# A nanobody against a YdhG-like protein

The target is a YdhG-like domain-containing protein, or possibly one domain of it. The site in question spans several strands, the loops between them and parts of nearby helices.

Target sequence: MTPTALPPITDPIGDYIAAQSVDMQPRLYEVYQAIASVLPDATEKMSYGIPTFWQGRNLIHFAAFTRHIGIYPGSKAIEAFNDRLTEYKTSKGTIQIPNDKPLPLGLIKELAQWSKEHNAR

Starting binder, a 124-residue nanobody: QVQLVETGGGLVQPGGSLRLSCTASGFTVSDYTMNWVRQAPGKGLEWLSLITDDGDLISYADSVKGRFTISRDNAKNTLYLQMNSLQPDDTAVYFCAREDSDVLGDISPEYHHWGQGTQVTVSS

In silico complex, binder last:
């Protein structure tokens, strides 16, 4: 057996991703890496059963669904990015990224950075 | 004006079931993440479940997973909690709470709008 880089037992976001369908795992890791790259000081944890980045307050969540990835950057971030979110289905607090479309990693990084600047302790 | 009114509490025997209702006025329930929270005598607030505004995320605390089911009826502007297999440890005042935080956050008196609660007592 080649040693595989399994998530550590104390890595809850890694455990979450590993529990999703195999087809979705690479996309979820890309989302995770994008957010983590701009939030180096955030605590990574689970809240409400989903991946969460925290720095004094929750900054952003993401979650896997059958046909999309949900991004939860907060309602003020969605409002501020309104003109750039027109191709995605959104609600007051949620952005839906379809599984069959390219990941907007740059936009996800900007949302995470925006939330850090406006919400982090 | 925003109001949340919980009903459906009462006295039940262990193993019993109850369905709690939370009727919202002054806002549309499907525009917000909605929570169920309880407070047992002498204890702090315990988050139980949520449903996000778009309805996609439904989540439960480990203590109630498998026994409690959150749902909502948008036509009636009402949130529900079906509680099965109730035990004495489930005795508490049960509240619905509207998430008022920008990013989904921990349950907090300051960052949620609360109802007045409904008493659930599980005892023989």
């Amino acid at each position: 057996m080649t040693p595989t880089a399994l998530p550590p037992i104390t890595d809850p976001i890694g455990d979450y991703i590993a529990a999703q369908s195999v087809d979705m795992q690479p996309r979820l890791y890309e989302v995770y890496q994008a957010i983590a790259s701009v939030l180096p000081d955030a605590t990574e944890k689970m809240s409400y059963g989903i991946p969460t980045f925290w720095q004094g307050r929750n900054l952003i969540h993401f979650a896997a669904f059958t046909r999309h990835i949900g991004i939860y950057p907060g309602s003020k971030a969605i409002e501020a990015f309104n003109d750039r979110l027109t191709e995605y289905k959104t609600s007051k607090g949620t952005i839906q990224i379809p599984n069959d479309k390219p990941l907007p990693l740059g936009l996800i990084k900007e949302l995470a950075q925006w939330s850090k600047e406006h919400n982090a302790r | 004006q925003v109001q949340l009114v919980e009903t459906g509490g009462g006295l039940v025997q262990p193993g019993g079931s109850l369905r709690l209702s939370c009727t919202a006025s002054g806002f549309t329930v499907s525009d917000y993440t909605m929570n169920w929270v309880r407070q047992a005598p002498g204890k702090g607030l315990e988050w139980l479940s949520l449903i996000t505004d778009d309805g996609d995320l439904i989540s439960y605390a480990d203590s109630v997973k498998g026994r409690f089911t959150i749902s909502r009826d948008n036509a009636k502007n009402t949130l529900y909690l079906q509680m099965n297999s109730l035990q004495p440890d489930d005795t508490a005042v049960y509240f619905c709470a509207r998430e008022d935080s920008d990013v989904l956050g921990d349950i907090s008196p300051e960052y949620h709008h609360w109802g007045q609660g409904t008493q659930v007592t599980v005892s023989s």

Numbering runs sequentially along each chain and follows no antibody scheme. However plausible they seem, all structures and binding effects here are computed, not measured.

In the starting model, the binder's CDR2 loop faces target S91 to Q96, I50 and F65. Its CDR3 loop reaches target N58, H61 and G74 to K76, while its framework residues rest against target Y48. Each design is made from, and compared with, the best one so far, called the parent.

## Across the three CDRs

Design 1. Does the variant with T52→Y, D102→Y and D106→L enhance binding to the target?

Prediction: No, it greatly reduces modelled binding. In the parent, D102 of CDR3 hydrogen-bonds to the backbone of target S75 and K76, at the start of a helix, where a carboxylate is well suited. Binder T52 and D106 only graze the target. Losing D102 is a plausible cause, but the variant has no reliable pose and the swaps cannot be separated.

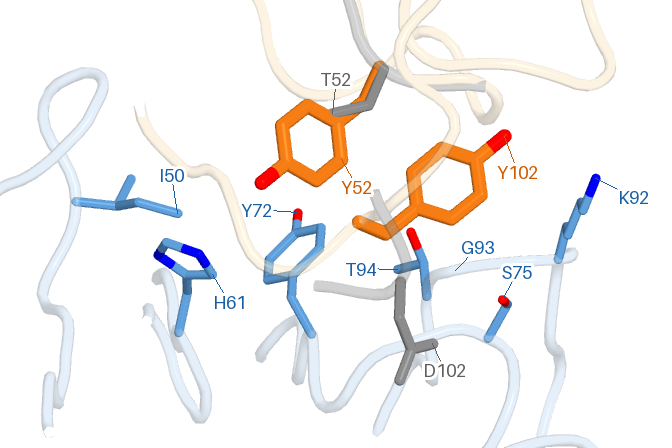
D102→Y and T52→Y are laid onto the parent's pose near target Y72 and S75, with old side chains gray, new ones orange and target residues blue. Here and below, any dashes link polar atoms that lie close in one sampled model; the discussion ignores those that don't recur across predictions.

Design 2. Is binding to the target worse or better with T33→V?

Prediction: Neither; it looks about the same. This CDR1 swap replaces a hydroxyl with a methyl group on a side chain of similar shape, and neither version makes lasting contact with the target. The parent is kept.

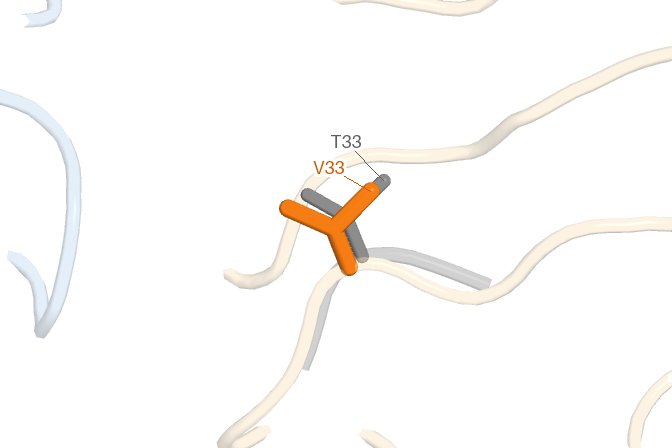
T33→V is shown, with no target residue near enough to draw.

Design 3. Would D53→W make the binder better?

Prediction: Probably not; it looks far worse. In CDR2, D53 hydrogen-bonds to target S91 and the backbone of K92 and G93. Tryptophan lies against S91 and K92 and keeps the K92 backbone bond. Binder D54 leaves target T94 and Q96 for S91, and binder D102 loses its backbone pairing with target S75. That disturbance of CDR3 may outweigh the new contacts of binder L104 with target Y48 and binder D106 with target N58.

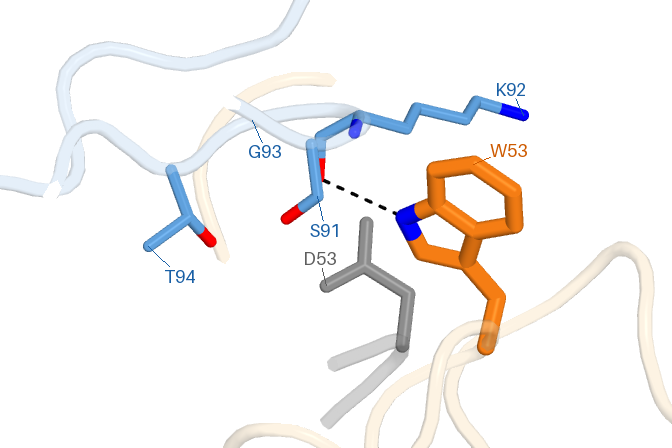
D53→W is shown beside target S91, K92, G93 and T94.

Design 4. Rate L104→Y: helps, hurts, or neutral?

Prediction: Hurts, by a large margin. L104 of CDR3 rests against target H61 while its backbone hydrogen-bonds to target N58 and H61. A larger, stiffer ring may not fit with those bonds in place, though the variant gives no dependable pose in which to check this.

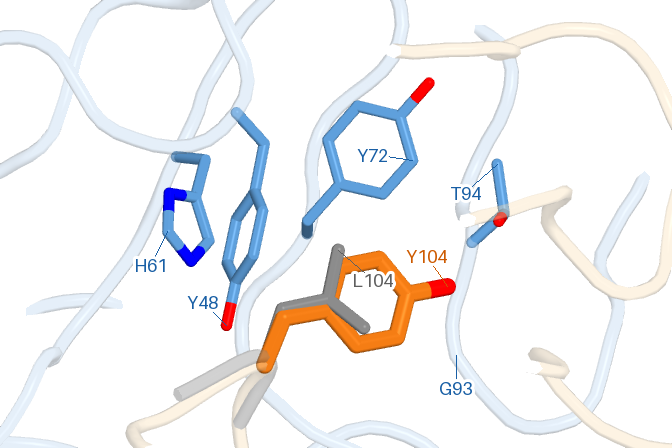
L104→Y is shown among target Y48, H61 and Y72.

Design 5. Do D53→W, G105→S and D106→P cost us anything in binding?

Prediction: Yes, much of the computed binding is lost. Besides altering CDR2, this design replaces binder G105, whose backbone bonds to target Y48, and the lightly engaged D106. Serine and especially proline restrict the backbone, so CDR3 may be unable to hold its shape. No trustworthy pose emerges, and no single swap can be blamed.

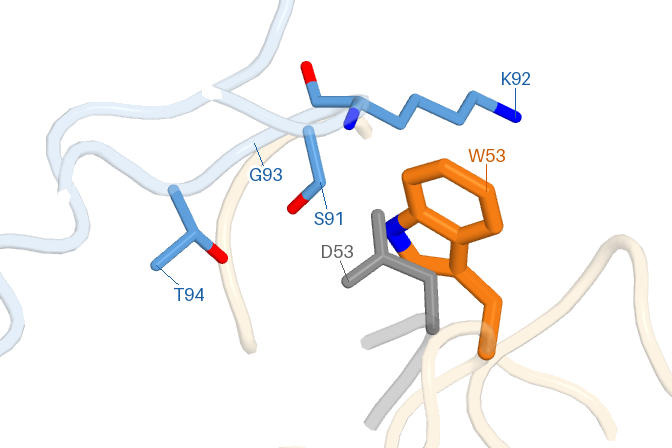
D53→W is drawn with the target loop from S91 to T94.

## CDR3 and the neighbouring framework

Design 6. What do S59→I, D106→S and I107→E do to binding?

Prediction: They leave modelled binding about unchanged. At framework position 59, isoleucine still touches target Y48 but lacks the hydroxyl to bond with its backbone. The new S106 bonds to the backbone of target N58, and E107 brushes target R57 where I107 brushes Y48. Binder L104 trades its packing on target H61 for Y48, while the backbone bond of binder G105 moves from target Y48 to N58. Gains and losses appear to cancel, and the starting design remains the parent.

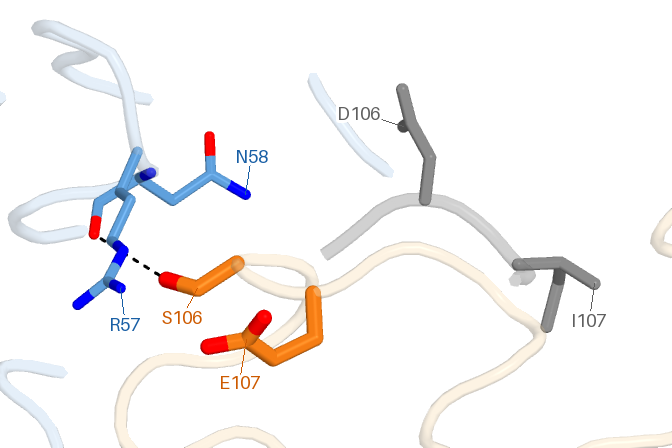
D106→S and I107→E appear near target R57 and N58, with the parent laid onto the new pose.

Design 7. Does the E99→D variant enhance binding to the target?

Prediction: Yes, it is expected to enhance binding. The swap shortens an acidic CDR3 side chain by one carbon, and neither form holds a target contact. Elsewhere, binder L104 gains packing against target Y48, and binder Y111 gains a hydrogen bond to target R121. The effect seems indirect, perhaps through how the loop settles. This design becomes the parent.

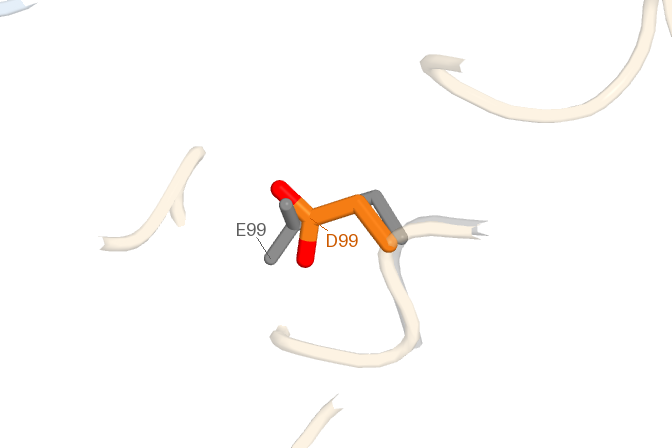
E99→D is shown, with no target residue within drawing range.

## CDR2 at the target loop, CDR3 at the strands

Design 8. Is binding worse or better with D53→T?

Prediction: Neither; it is essentially unchanged in the model. In this parent, D53 hydrogen-bonds along target S91 to T94, whereas threonine simply leans on K92. Binder D54 leaves target T94 and Q96 for S91, binder D56 exchanges packing on target F65 for a bond to Y72, and the backbone of binder D31 bonds to target K92. Neighbours apparently can make up for the aspartate's bonds. The swap is not kept.

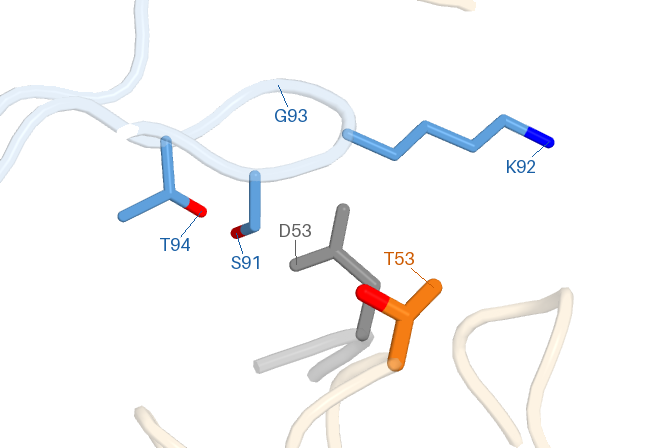
D53→T is shown next to target S91, K92, G93 and T94.

Design 9. Would V29→I, V103→D and L104→M make the binder better?

Prediction: Probably not; it looks much worse. Position 29 in CDR1 has no stable target contact either way. Binder V103 nestles against target N58, L59 and G74, while aspartate there offers only a backbone bond to target H61. Methionine at 104 adds contact with target Y72 but loses its own backbone bond to H61. Also gone are the bond from binder D102 to the target K76 backbone and the salt bridge from binder D106 to target K45. Putting a charge in valine's packed position may be costly, though that swap is not tested alone.

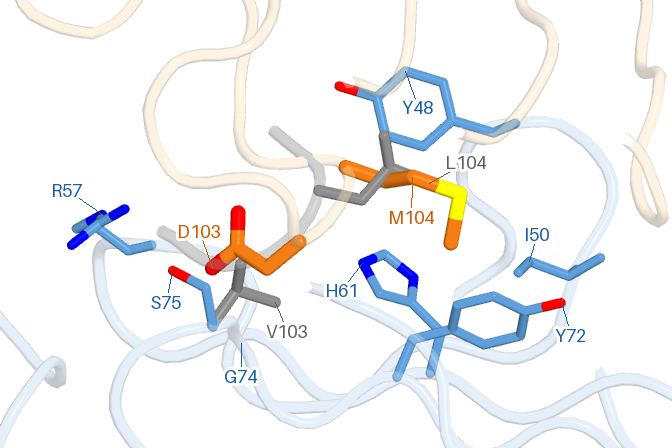
V103→D and L104→M are shown with target Y48, H61, Y72 and G74.

Design 10. Rate D53→W on the parent carrying D99: helps, hurts, or neutral?

Prediction: Hurts. As in design 3, the ring lies on target S91 and K92 and retains only the hydrogen bond to the K92 backbone. Binder D54 again leaves target T94 and Q96, but it does so harmlessly with threonine at 53. The likelier cost is the repeated loss of backbone pairing between binder D102 and target S75.

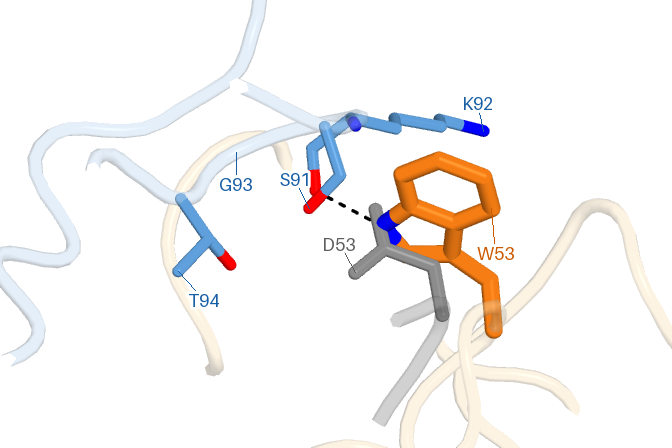
D53→W is pictured alongside target S91 to T94.

Design 11. Does S108→T cost us anything in binding?

Prediction: No cost; computed binding holds. Neither side chain at this CDR3 position keeps contact with the target. Binder Y111 loses its bond to target R121, which suggests that this bond contributes little. The parent stays.

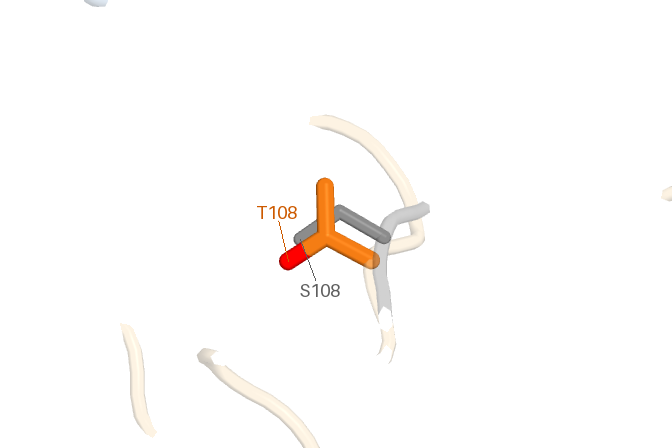
S108→T is shown, with no target residue close enough to include.

## The CDR3 turn beside target Y48

Design 12. What do Y32→E, D53→L and G105→F do to binding?

Prediction: They severely impair modelled binding. In the parent, Y32 of CDR1 skims target K92, D53 bonds along the same target loop, and the G105 backbone bonds to target Y48. Leucine cannot make aspartate's side-chain bonds, and phenylalanine may strain the CDR3 turn. With no credible pose, the cause stays uncertain.

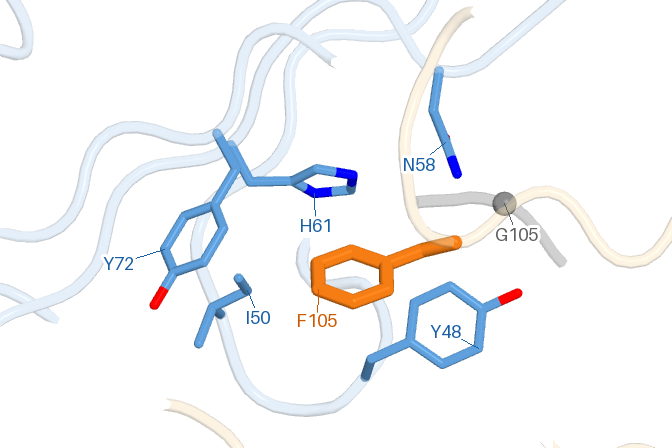
G105→F is shown near target Y48, N58 and H61.

Design 13. Does the G105→Y variant enhance binding to the target?

Prediction: No, it sharply reduces expected binding. Tyrosine keeps the backbone bond to target Y48 and adds contact with target R57. However, binder D102 loses its packing on target G74 and its bonds to the S75 backbone. Making room for the ring seems to disturb the loop where it meets the helix.

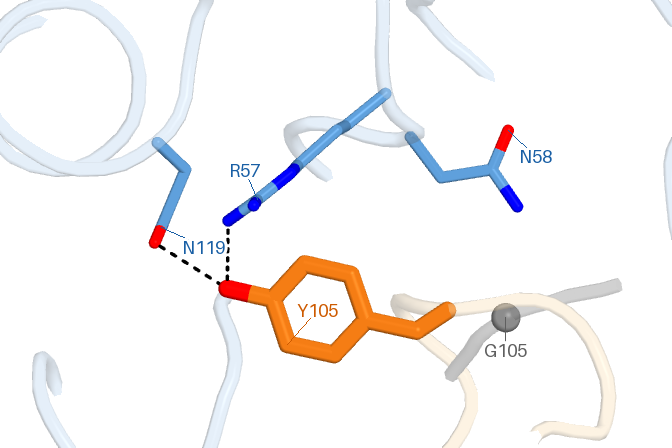
G105→Y is shown with target R57, N58 and N119.

Design 14. Is binding worse or better with G105→I?

Prediction: Far worse, in the model. The backbone bond to target Y48 survives, but binder D102 loses hydrogen bonds to the backbone of target S75 and K76, and binder D53 loses its bond to target T94. Aromatic and branched side chains both unsettle D102, suggesting that the loop depends on glycine's small size or flexibility.

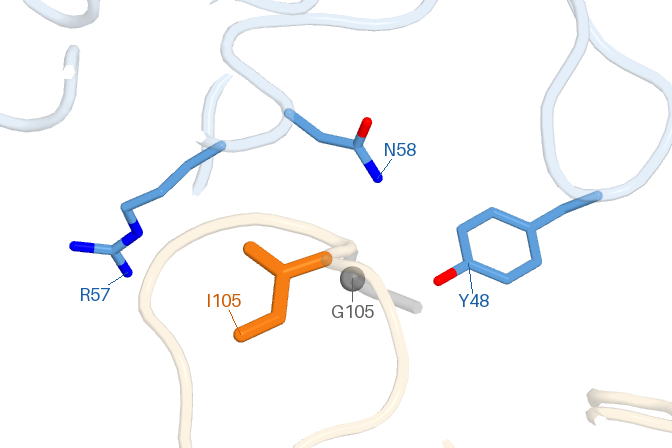
G105→I is shown beside target Y48, R57 and N58.

## The rim and centre of the interface

Design 15. Would T33→V, D53→W and P109→E make the binder better?

Prediction: Probably, yes; it looks far better. Neither position 33 in CDR1 nor 109 in CDR3 holds a target contact, before or after. W53 replaces aspartate's hydrogen bonds with packing against target K92 and G93. Binder D54 moves from target T94 and Q96 to S91, binder D56 leaves target F65 and bonds to Y72, and the binder D31 backbone bonds to target K92.

Similar shifts bring no gain in design 8, so they do not fully explain this one. Unlike in designs 3 and 10, binder D102 keeps its backbone pairing with target S75, so the accompanying swaps may help the loops accommodate the ring. Alone, T33→V is neutral, D53→W is harmful and P109→E is untested, so the credit goes to the combination. This design becomes the parent.

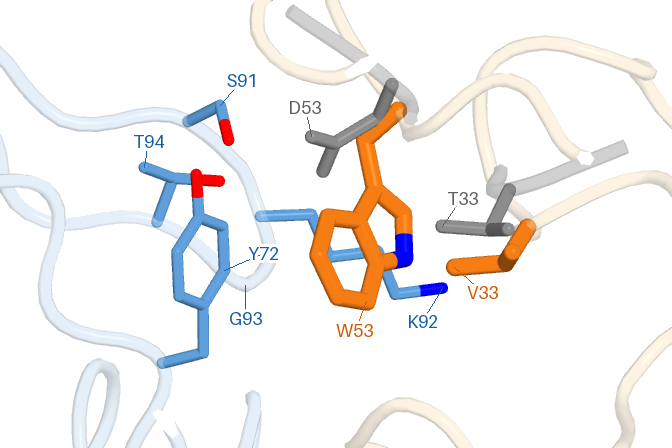
D53→W and T33→V are shown with target Y72 and S91 to T94.

Design 16. Rate V103→I, L104→N and D106→I together: helps, hurts, or neutral?

Prediction: Hurts, and heavily. In the parent, V103 touches target N58, L104 sits among target Y48, I50 and H61, and D106 forms a salt bridge with target K45 and a hydrogen bond with target W54. The variant shifts its pose: I103 only grazes target K76, N104 bonds to target S75, K76 and N119, and I106 lies on target N58 and L59. Binder D102 loses its hold on target G74 and the S75 backbone. The new contacts apparently cannot replace the hydrophobic packing, charge pairing and helix bonds given up. The parent is kept.

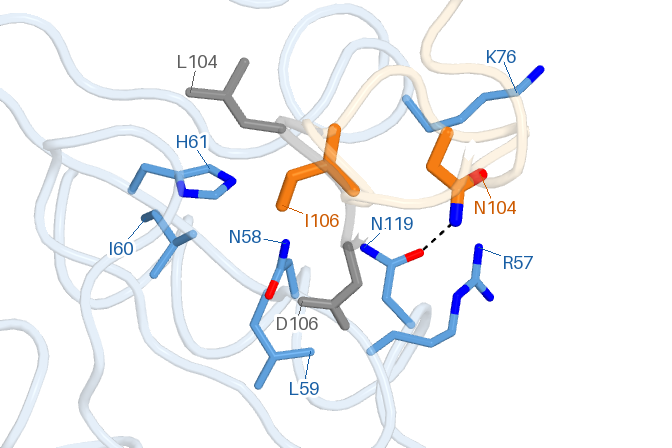
L104→N and D106→I appear near target N58, L59, K76 and N119, with the parent laid onto the new pose.

## The whole interface

The best design overall is design 15, which carries T33→V, D53→W, E99→D and P109→E. It is predicted to bind far better than the starting nanobody, and its interface is modelled with confidence.

Final sequence: QVQLVETGGGLVQPGGSLRLSCTASGFTVSDYVMNWVRQAPGKGLEWLSLITWDGDLISYADSVKGRFTISRDNAKNTLYLQMNSLQPDDTAVYFCARDDSDVLGDISEEYHHWGQGTQVTVSS

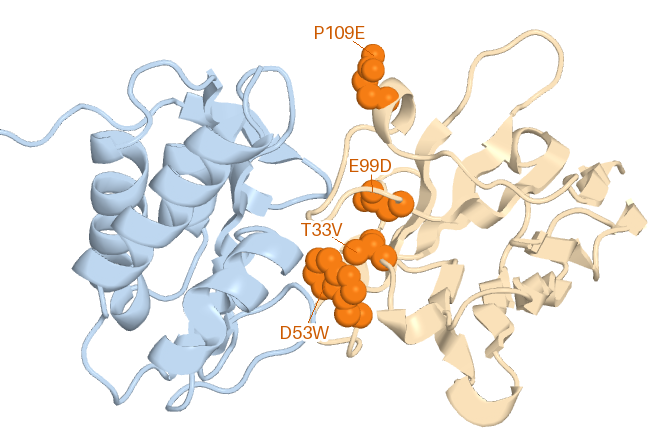
The final complex is shown with the target pale blue, the binder pale orange and the side chains that differ from the start as orange spheres.

The predictions favor a CDR3 that keeps its central run of residues. That means aspartate at 102 against the backbone of target S75 and K76, a compact nonpolar valine at 103, leucine at 104 among target Y48, I50 and H61, and glycine at 105. Acidic binder residues D106 and E110 pair with target K45 and R57, although serine at 106 is tolerated in one combination.

Around this core, the favored model places hydrophobic binder residues W47 and L50 on target Y48, and binder L57 on target I50 and F65. Binder D56 supplies hydrogen bonds to target Y72 and T94. Position 53 accepts aspartate or threonine, while tryptophan is favored only alongside V33 and E109. Residues without direct contacts also matter, as the preference for the shorter acid at 99 suggests.

The predictions disfavor bulky side chains at binder position 105, tyrosine at 104, tryptophan introduced alone at 53, and the tested combinations that replace D102, V103 or L104. Above all, they argue against gaining a new contact at the expense of binder D102's hold on the target helix.